Shaping a minibinder for a MarR family regulator

How can a small protein grip a surface where charged, polar and greasy side chains lie side by side? Covering the greasy ones releases water, which favors binding, but covering a charged or polar group is costly unless it finds a partner. That is the problem posed by this largely helical site on a DNA-binding MarR family transcriptional regulator. Nothing here has been assayed: all structures and effects on binding are computed predictions.

Target sequence: MSQDGAGIDLETSLGYLLKEASSALRVAMEAALRPLGMTVTHYSCLELLSQRPGLSNSELARGAFVTRQSMNVLLQALERDGYVTRPEEARVGKVLPTRLTPLGRQRLEVATAAVRAVELRMLRGMTPDQQAQAFDALRSMVRSLRGDEPEVGEPEVSEPEVSE

Starting binder, 79 residues: SDLLQELLDAYRAGDKEAFMDIVQEIIEEIRENLDPGDQFELIDALFDLMDMAYFGGPEQFEESFEDFEELYNEIFGRR

Modelled complex:
Amino acid sequence: MSQDGAGIDLETSLGYLLKEASSALRVAMEAALRPLGMTVTHYSCLELLSQRPGLSNSELARGAFVTRQSMNVLLQALERDGYVTRPEEARVGKVLPTRLTPLGRQRLEVATAAVRAVELRMLRGMTPDQQAQAFDALRSMVRSLRGDEPEVGEPEVSEPEVSE
Amino acid sequence: SDLLQELLDAYRAGDKEAFMDIVQEIIEEIRENLDPGDQFELIDALFDLMDMAYFGGPEQFEESFEDFEELYNEIFGRR
Repeated sequence: MSQDGAGIDLETSLGYLLKEASSALRVAMEAALRPLGMTVTHYSCLELLSQRPGLSNSELARGAFVTRQSMNVLLQALERDGYVTRPEEARVGKVLPTRLTPLGRQRLEVATAAVRAVELRMLRGMTPDQQAQAFDALRSMVRSLRGDEPEVGEPEVSEPEVSE
Repeated sequence: SDLLQELLDAYRAGDKEAFMDIVQEIIEEIRENLDPGDQFELIDALFDLMDMAYFGGPEQFEESFEDFEELYNEIFGRR
């Protein structure tokens, strides 16, 4: 994937293609969630809470690719709608984790069906072998950018911090 | 633009269906008129604005709208 010019050839850049695919997926998912009155950010938050109970607000924000402020606003709205709950008793200096309610889990199930349909559409026309190859290629790219050994099952940690 | 004012008016009227119809129109305008890199940036910002319309308060939405409008005008001005 070499170029003779001074810059990256956008037509052959996998990095550029990944951004394009991500944007197209976001648009399709937003459209699919619209009849449910949800955004992708709503869905991502509910999915994270379902799959990784005990995440802090900061961890949720990182997982959903939004700011802490946006996640805090979302969680307040979700609590008002009855989809999440926060324990009433907080220990001094520690915020207790947000939990998904049964109504929230029910809501997530409907949203998951819509998101799954988008994924099936994205993969239309690919054989099972092509799908497996795409998965492996994407996983390899992520692994290469993060380092040599996989961090299996471990949540994304915060940025390198606080040497100062 | 006329679409951005219509979007703001639909938000202020509480008309969620009109708001989302206009969001779709803005997406179509972006896709028809901009190079892909500019499309990605502006569509991301539009969805951030939509998030504030869905779960933010009026202050968060208004601030996000001003940020989106500034970016929209900057990007379409590059054309």

The binder meets the target with its second and third helices. Substitutions are always in the binder, and each variant is made from, and compared with, the best design so far.

Problem. Suppose Pro36 to Asn and Phe47 to Tyr are introduced. In the third helix, Pro36 rests on the target's Tyr16, and Phe47 on its Arg26, Val27 and Glu30. What happens to binding?

Solution. Predicted binding decreases, so the starting design stays. Tyr47 keeps the same neighbors, but Asn36 only grazes the target's Tyr16. Losing proline's nonpolar contact or accommodating the new hydroxyl could be responsible.

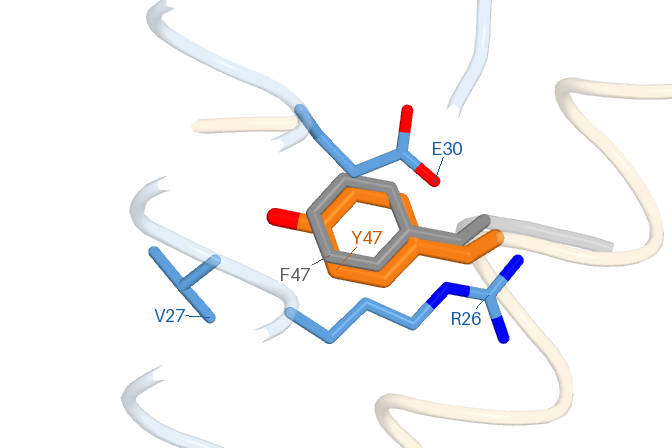
Phe47 to Tyr beside target Arg26, Val27 and Glu30, with the old side chain gray, the new one orange and target residues blue. These views use one predicted model apiece and draw its polar contacts as dashes; only those that persist from model to model count as bonds in the text.

Problem. In the second helix, Glu17 forms a salt bridge with the target's Arg34, and Met20 lies against that arginine. What is the impact of Glu17 to Tyr with Met20 to Lys on binding strength?

Solution. Predicted strength falls sharply, and the variant cannot be placed reliably on the target. Removing a negative charge and adding a positive one beside an arginine is probably unfavorable.

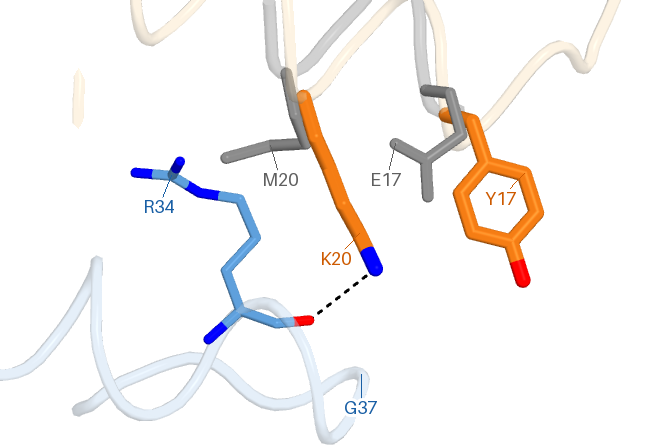
Met20 to Lys and Glu17 to Tyr, with target Arg34 and Gly37.

Problem. Asp51, in the third helix, hydrogen-bonds to the target's Thr39 and Thr41, though it lies near the like charge of target Glu30. How would you describe the impact of Asp51 to His, together with Phe47 to Ile over target Val27?

Solution. Strongly negative, by prediction, with no dependable binding geometry. Any relief of repulsion may be outweighed by disturbed hydrogen bonds, the loss of a flat ring, or both.

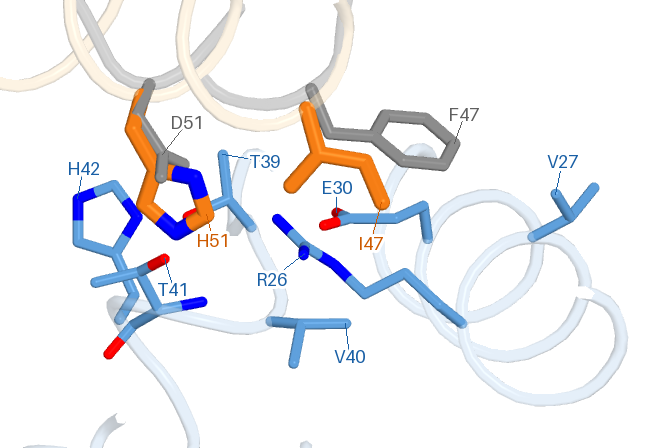
Asp51 to His and Phe47 to Ile, overlaid on the earlier pose, near target Arg26, Val27, Glu30, Thr39 and Thr41.

Problem. At opposite ends of the third helix, Phe40 contacts the target's Tyr16, Lys19, Glu20 and Ser23, and Phe55 its Thr41, His42, Val73 and Leu74. Claim: Phe40 to His with Phe55 to Gln makes a better binder. Agree or disagree?

Solution. Disagree; it is predicted to bind far worse, and its placement is uncertain. Both replacements are more polar, and glutamine seems a poor partner for valine and leucine.

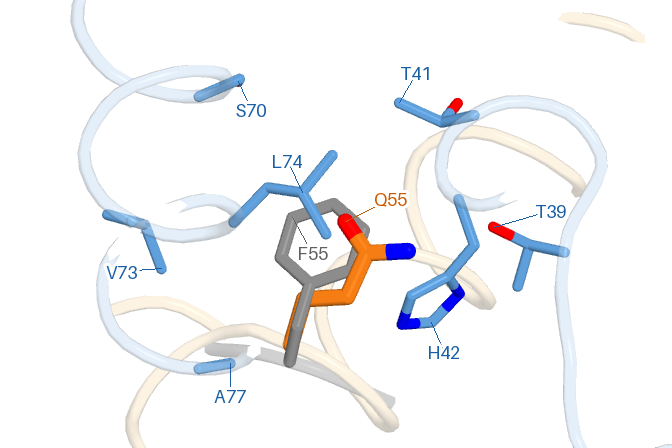
Phe55 to Gln, overlaid on the earlier pose, near target Thr41, His42, Val73 and Leu74.

Problem. Arg31, in the second helix, leans on the target's Val27, while Phe40 covers the patch around target Lys19. What do Arg31 to Leu and Phe40 to Tyr do to binding?

Solution. They leave predicted binding about unchanged and are not kept. Leu31 makes no lasting contact, and Tyr40 sits against the target's Lys19 and Ser22. The binder's Ile27 now reaches target Val27, and its Pro36 reaches target Glu20. These gains may offset two losses: the backbone hydrogen bond from binder Gly37 to target Tyr16, and the salt bridge from binder Asp44 to target Lys19.

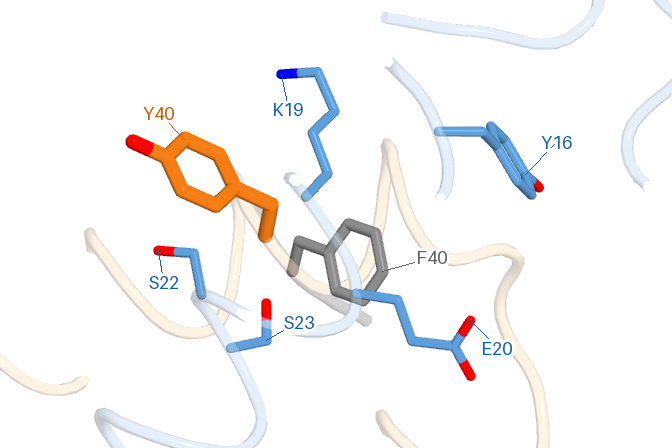
Phe40 to Tyr, with target Tyr16, Lys19, Glu20, Ser22 and Ser23.

Problem. Suppose Phe47 to Tyr and Phe55 to Tyr add hydroxyls to the rings that cover the target's Val27 and Leu74, respectively. What happens to binding?

Solution. Predicted binding decreases greatly, and no trustworthy complex emerges. A hydroxyl needs room and a hydrogen-bond partner, which these partly greasy patches may not supply.

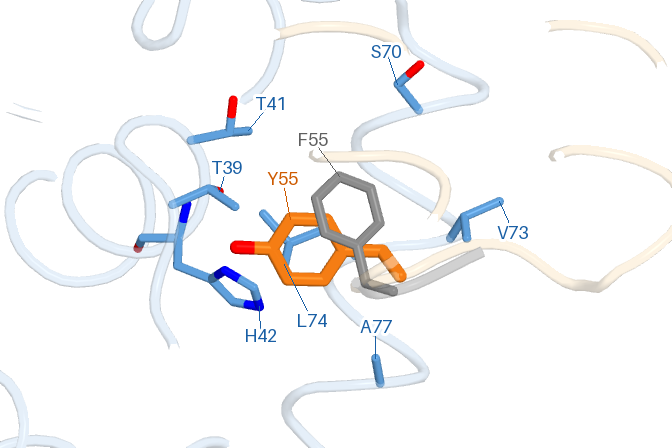
Phe55 to Tyr, overlaid on the earlier pose, near target Thr41, His42, Val73 and Leu74.

Problem. Glu17 pairs with the target's Arg34, and Phe47 lies across its Arg26, Val27 and Glu30. How do Glu17 to Ala and Phe47 to Arg affect binding strength?

Solution. Computed strength drops steeply, leaving the binder's position in doubt. Alanine cannot form the salt bridge, and the new arginine would probably face repulsion from target Arg26.

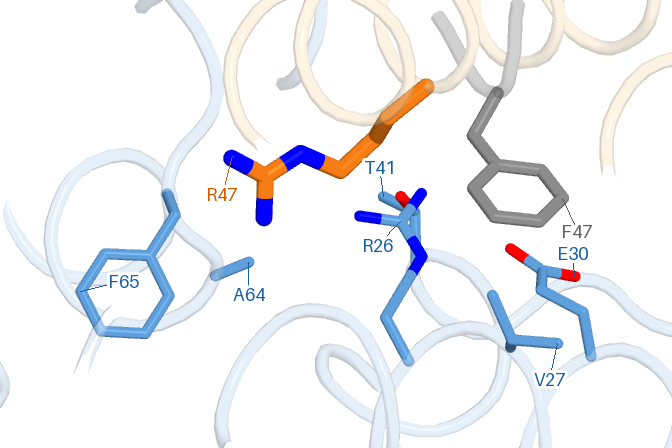
Phe47 to Arg, with target Arg26, Val27 and Glu30.

Problem. Arg31 touches the target's Val27, and Phe55 its Thr41, His42, Val73 and Leu74. How would you describe the impact of Arg31 to Lys with Phe55 to Tyr?

Solution. Negative, most likely. Lys31 has no stable contact, and Tyr55 lies against the target's Val73, Leu74 and Ala77, leaving Thr41 and His42. Since position 31 lost its contact earlier without a net penalty, the tyrosine is the likelier cause.

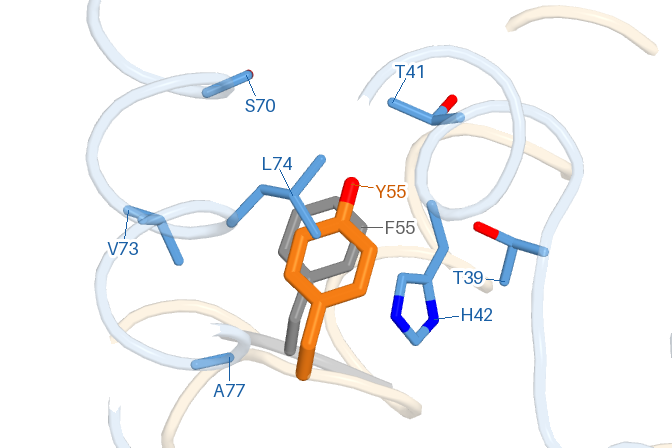
Phe55 to Tyr, with target Thr41, His42, Val73, Leu74 and Ala77.

Problem. Claim: Phe47 to Leu with Phe55 to Pro, replacing the rings on the target's Val27 and Leu74, improves on the best design so far. Agree or disagree?

Solution. Disagree; predicted binding is much worse, with no clear docking position. Both replacements are nonpolar but smaller, so they probably cover less surface, and proline may also distort the helix.

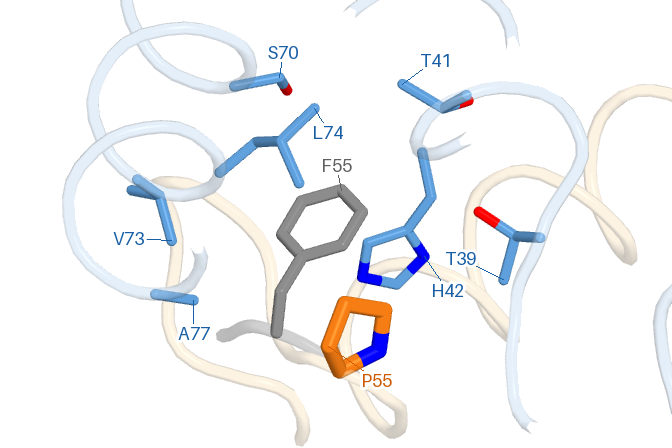
Phe55 to Pro, overlaid on the earlier pose, near target Thr41, His42, Val73 and Leu74.

Problem. Tyr54, in the third helix, rests on the target's loop residues Gly37 and Thr39 and on its His42. Phe47 reaches target Glu30. What do Phe47 to Glu and Tyr54 to His do to binding?

Solution. They severely impair predicted binding, and the pose is unreliable. Glutamate would bring like charge toward target Glu30, while histidine may be too short to cover the loop.

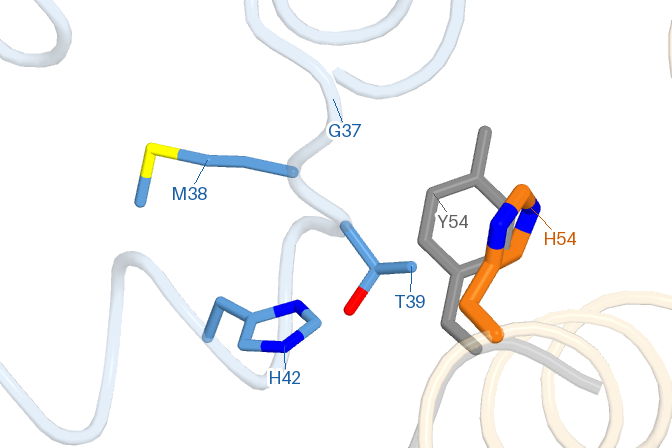
Tyr54 to His, overlaid on the earlier pose, near target Gly37, Met38, Thr39 and His42.

Problem. Suppose Tyr54 to Met and Phe55 to Leu replace the adjacent rings that both touch the target's His42. What happens to binding?

Solution. Predicted binding falls a long way, without a convincing fit. Both replacements are greasy, which suggests that this region also needs the size or flatness of a ring.

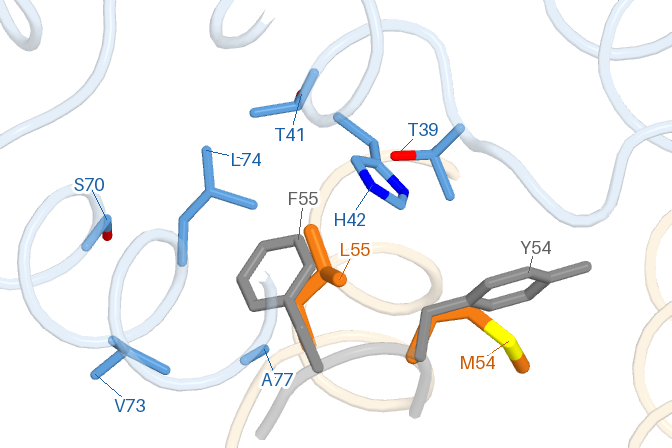
Phe55 to Leu and Tyr54 to Met, with target Thr39, His42, Val73 and Leu74.

Problem. Phe40 lies by the target's Lys19, and Tyr54 by its Gly37, Thr39 and His42. What is the impact of Phe40 to Tyr with Tyr54 to Phe on binding strength?

Solution. Predicted strength decreases markedly, and the arrangement is uncertain. Tyr40 was tolerated in another pairing, so suspicion falls on the lost hydroxyl at position 54, although no hydrogen bond is seen that would explain this.

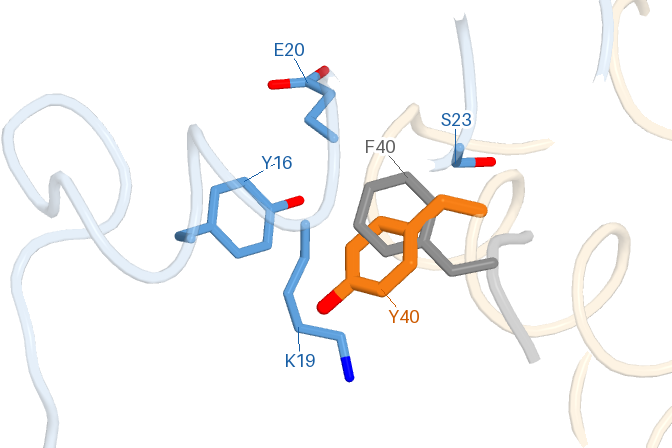
Phe40 to Tyr, with target Tyr16, Lys19, Glu20 and Ser23.

Problem. How would you describe the impact of Phe47 to Tyr, over the target's Val27, with Tyr54 to Asn, at its Gly37 and Thr39 loop?

Solution. Negative, according to the prediction. Tyr47 retains the target's Arg26, Val27 and Glu30, but Asn54 reaches only its Thr39. Reduced coverage is a plausible cause, though Tyr47 may contribute.

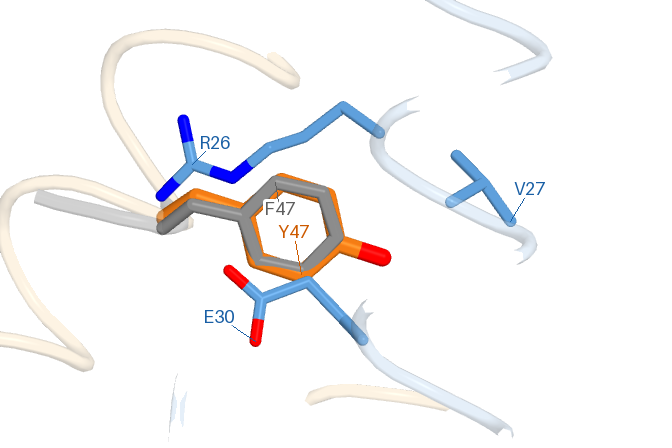
Phe47 to Tyr, with target Arg26, Val27 and Glu30.

Problem. In the third helix, Met52 just brushes the target's Ser70, while Phe55 sits against its Thr41, His42, Val73 and Leu74. Claim: Met52 to Leu with Phe55 to Ile makes a better binder. Agree or disagree?

Solution. Disagree; it is expected to bind far worse and finds no secure position. Met52 offered little contact, so the likelier problem is that short, branched isoleucine cannot fill the ring's space.

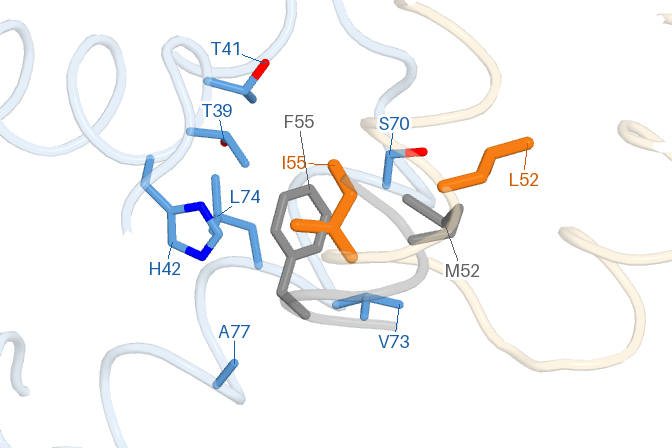
Phe55 to Ile and Met52 to Leu, with target His42, Ser70, Val73 and Leu74.

Problem. Gln24, in the second helix, has no consistent target contact. Met50, in the third, lies against the target's Glu30 and Thr39. What do Gln24 to Phe and Met50 to Ala do to binding?

Solution. They enhance predicted binding, and both are carried forward in the new best design so far. Phe24 settles on the target's Glu30, Ala31 and Arg34, while Ala50 only skims its Thr39. The ring probably covers the alanine and the carbon stems of the charged residues. Trimming the methionine may make room, but neither substitution is tested alone.

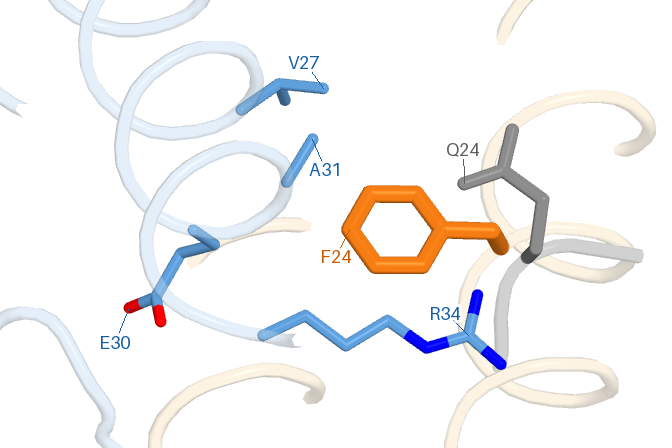
Gln24 to Phe, with target Val27, Glu30, Ala31 and Arg34.

Problem. Suppose this design receives Phe47 to Arg and Tyr54 to Leu, replacing the rings on the target's Arg26, Val27 and Glu30 and on its Gly37, Thr39 and His42. What happens to binding?

Solution. Predicted binding decreases heavily, so neither is kept. Arg47 contacts only the like-charged target Arg26, and Leu54 hardly reaches target Thr39. Other contacts shift, with binder Phe55 leaving target Thr41. Repulsion and lost coverage probably combine.

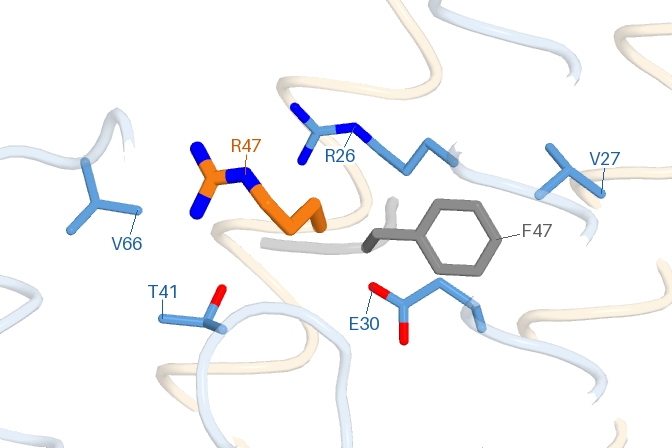
Phe47 to Arg, with target Arg26, Val27 and Glu30.

Problem. Glu28, in the second helix, makes no regular target contact, and Asp48, in the third, lightly touches the target's Arg26. How do Glu28 to Pro and Asp48 to Ser affect binding strength?

Solution. Predicted strength increases, and both are carried forward. Pro28 stays clear of the target, and Ser48 still only grazes target Arg26. Binder Phe40 trades target Glu20 and Ser23 for Ser22, and binder Gly37 loses its hydrogen bond to target Tyr16. These contacts do not explain the gain.

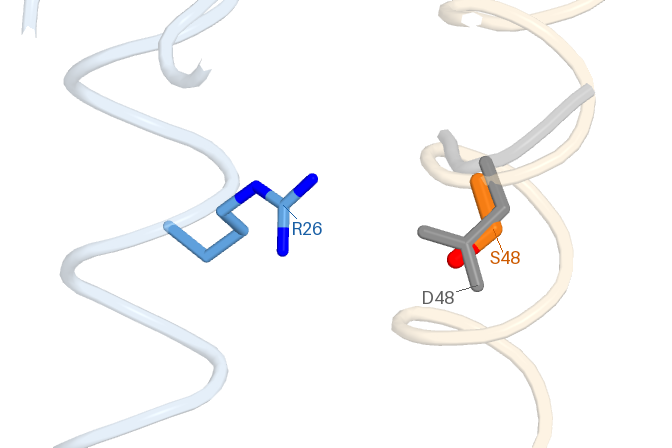
Asp48 to Ser, with target Arg26.

Problem. Pro36 rests on the target's Tyr16, and Phe40 now on its Lys19 and Ser22. How would you describe the impact of Pro36 to Met with Phe40 to Arg?

Solution. Very negative, most likely, and the variant is dropped. Met36 contacts the target's Tyr16, Lys19 and Glu20 and adds a backbone hydrogen bond to Tyr16. However, Arg40 scarcely meets target Lys19 and Ser22, and binder Asp44 loses a salt bridge with target Arg26. Exchanging a ring for a positive charge near lysine may outweigh the added contact.

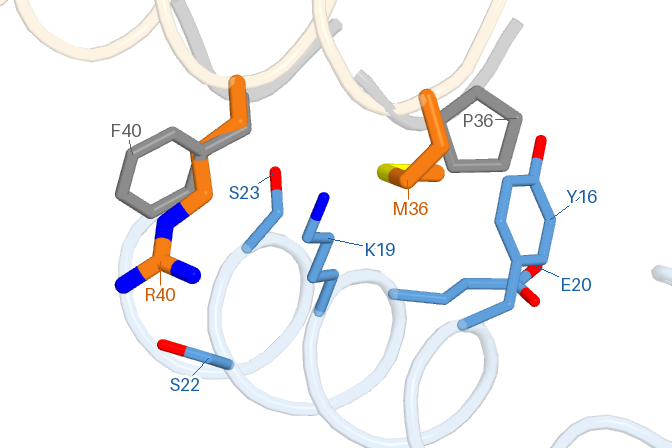
Pro36 to Met and Phe40 to Arg, with target Tyr16, Lys19, Glu20 and Ser22.

The overall best design carries Gln24 to Phe, Glu28 to Pro, Asp48 to Ser and Met50 to Ala. It is predicted to bind far better than the starting design, with a confidently modelled interface.

Final sequence: SDLLQELLDAYRAGDKEAFMDIVFEIIPEIRENLDPGDQFELIDALFSLADMAYFGGPEQFEESFEDFEELYNEIFGRR

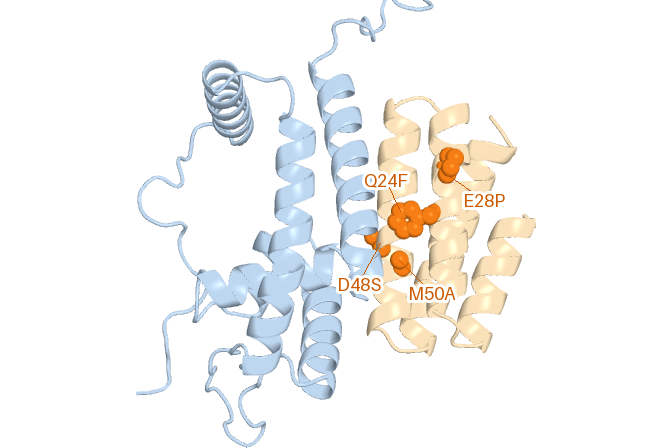
The final complex, with the target pale blue, the binder pale orange and side chains that differ from the start as orange spheres.

What does this target want? The predictions favor a row of aromatic rings on the binder's third helix: Phe40 against target Lys19 and Ser22, Phe47 across Arg26, Val27 and Glu30, Tyr54 on the Gly37 and Thr39 loop, and Phe55 against Thr41, His42, Val73 and Leu74. They also favor Phe24, paired with a small Ala50, covering target Glu30, Ala31 and Arg34.

Polar partners surround these rings in the final model. The binder's Asp21 and Asp44 form salt bridges with target Arg34 and Arg26, respectively, its Glu17 makes a backbone hydrogen bond with target Arg34, and its Asp51 hydrogen-bonds to target Thr39 and Thr41.

The predictions disfavor positive charge at binder positions 20, 40 and 47, which face target arginine or lysine, and smaller or more polar replacements at 47, 54 and 55. Even exchanging phenylalanine and tyrosine looks risky at those three positions, while position 40 can sometimes accept tyrosine. Because substitutions always come in pairs, each single-position preference remains an inference.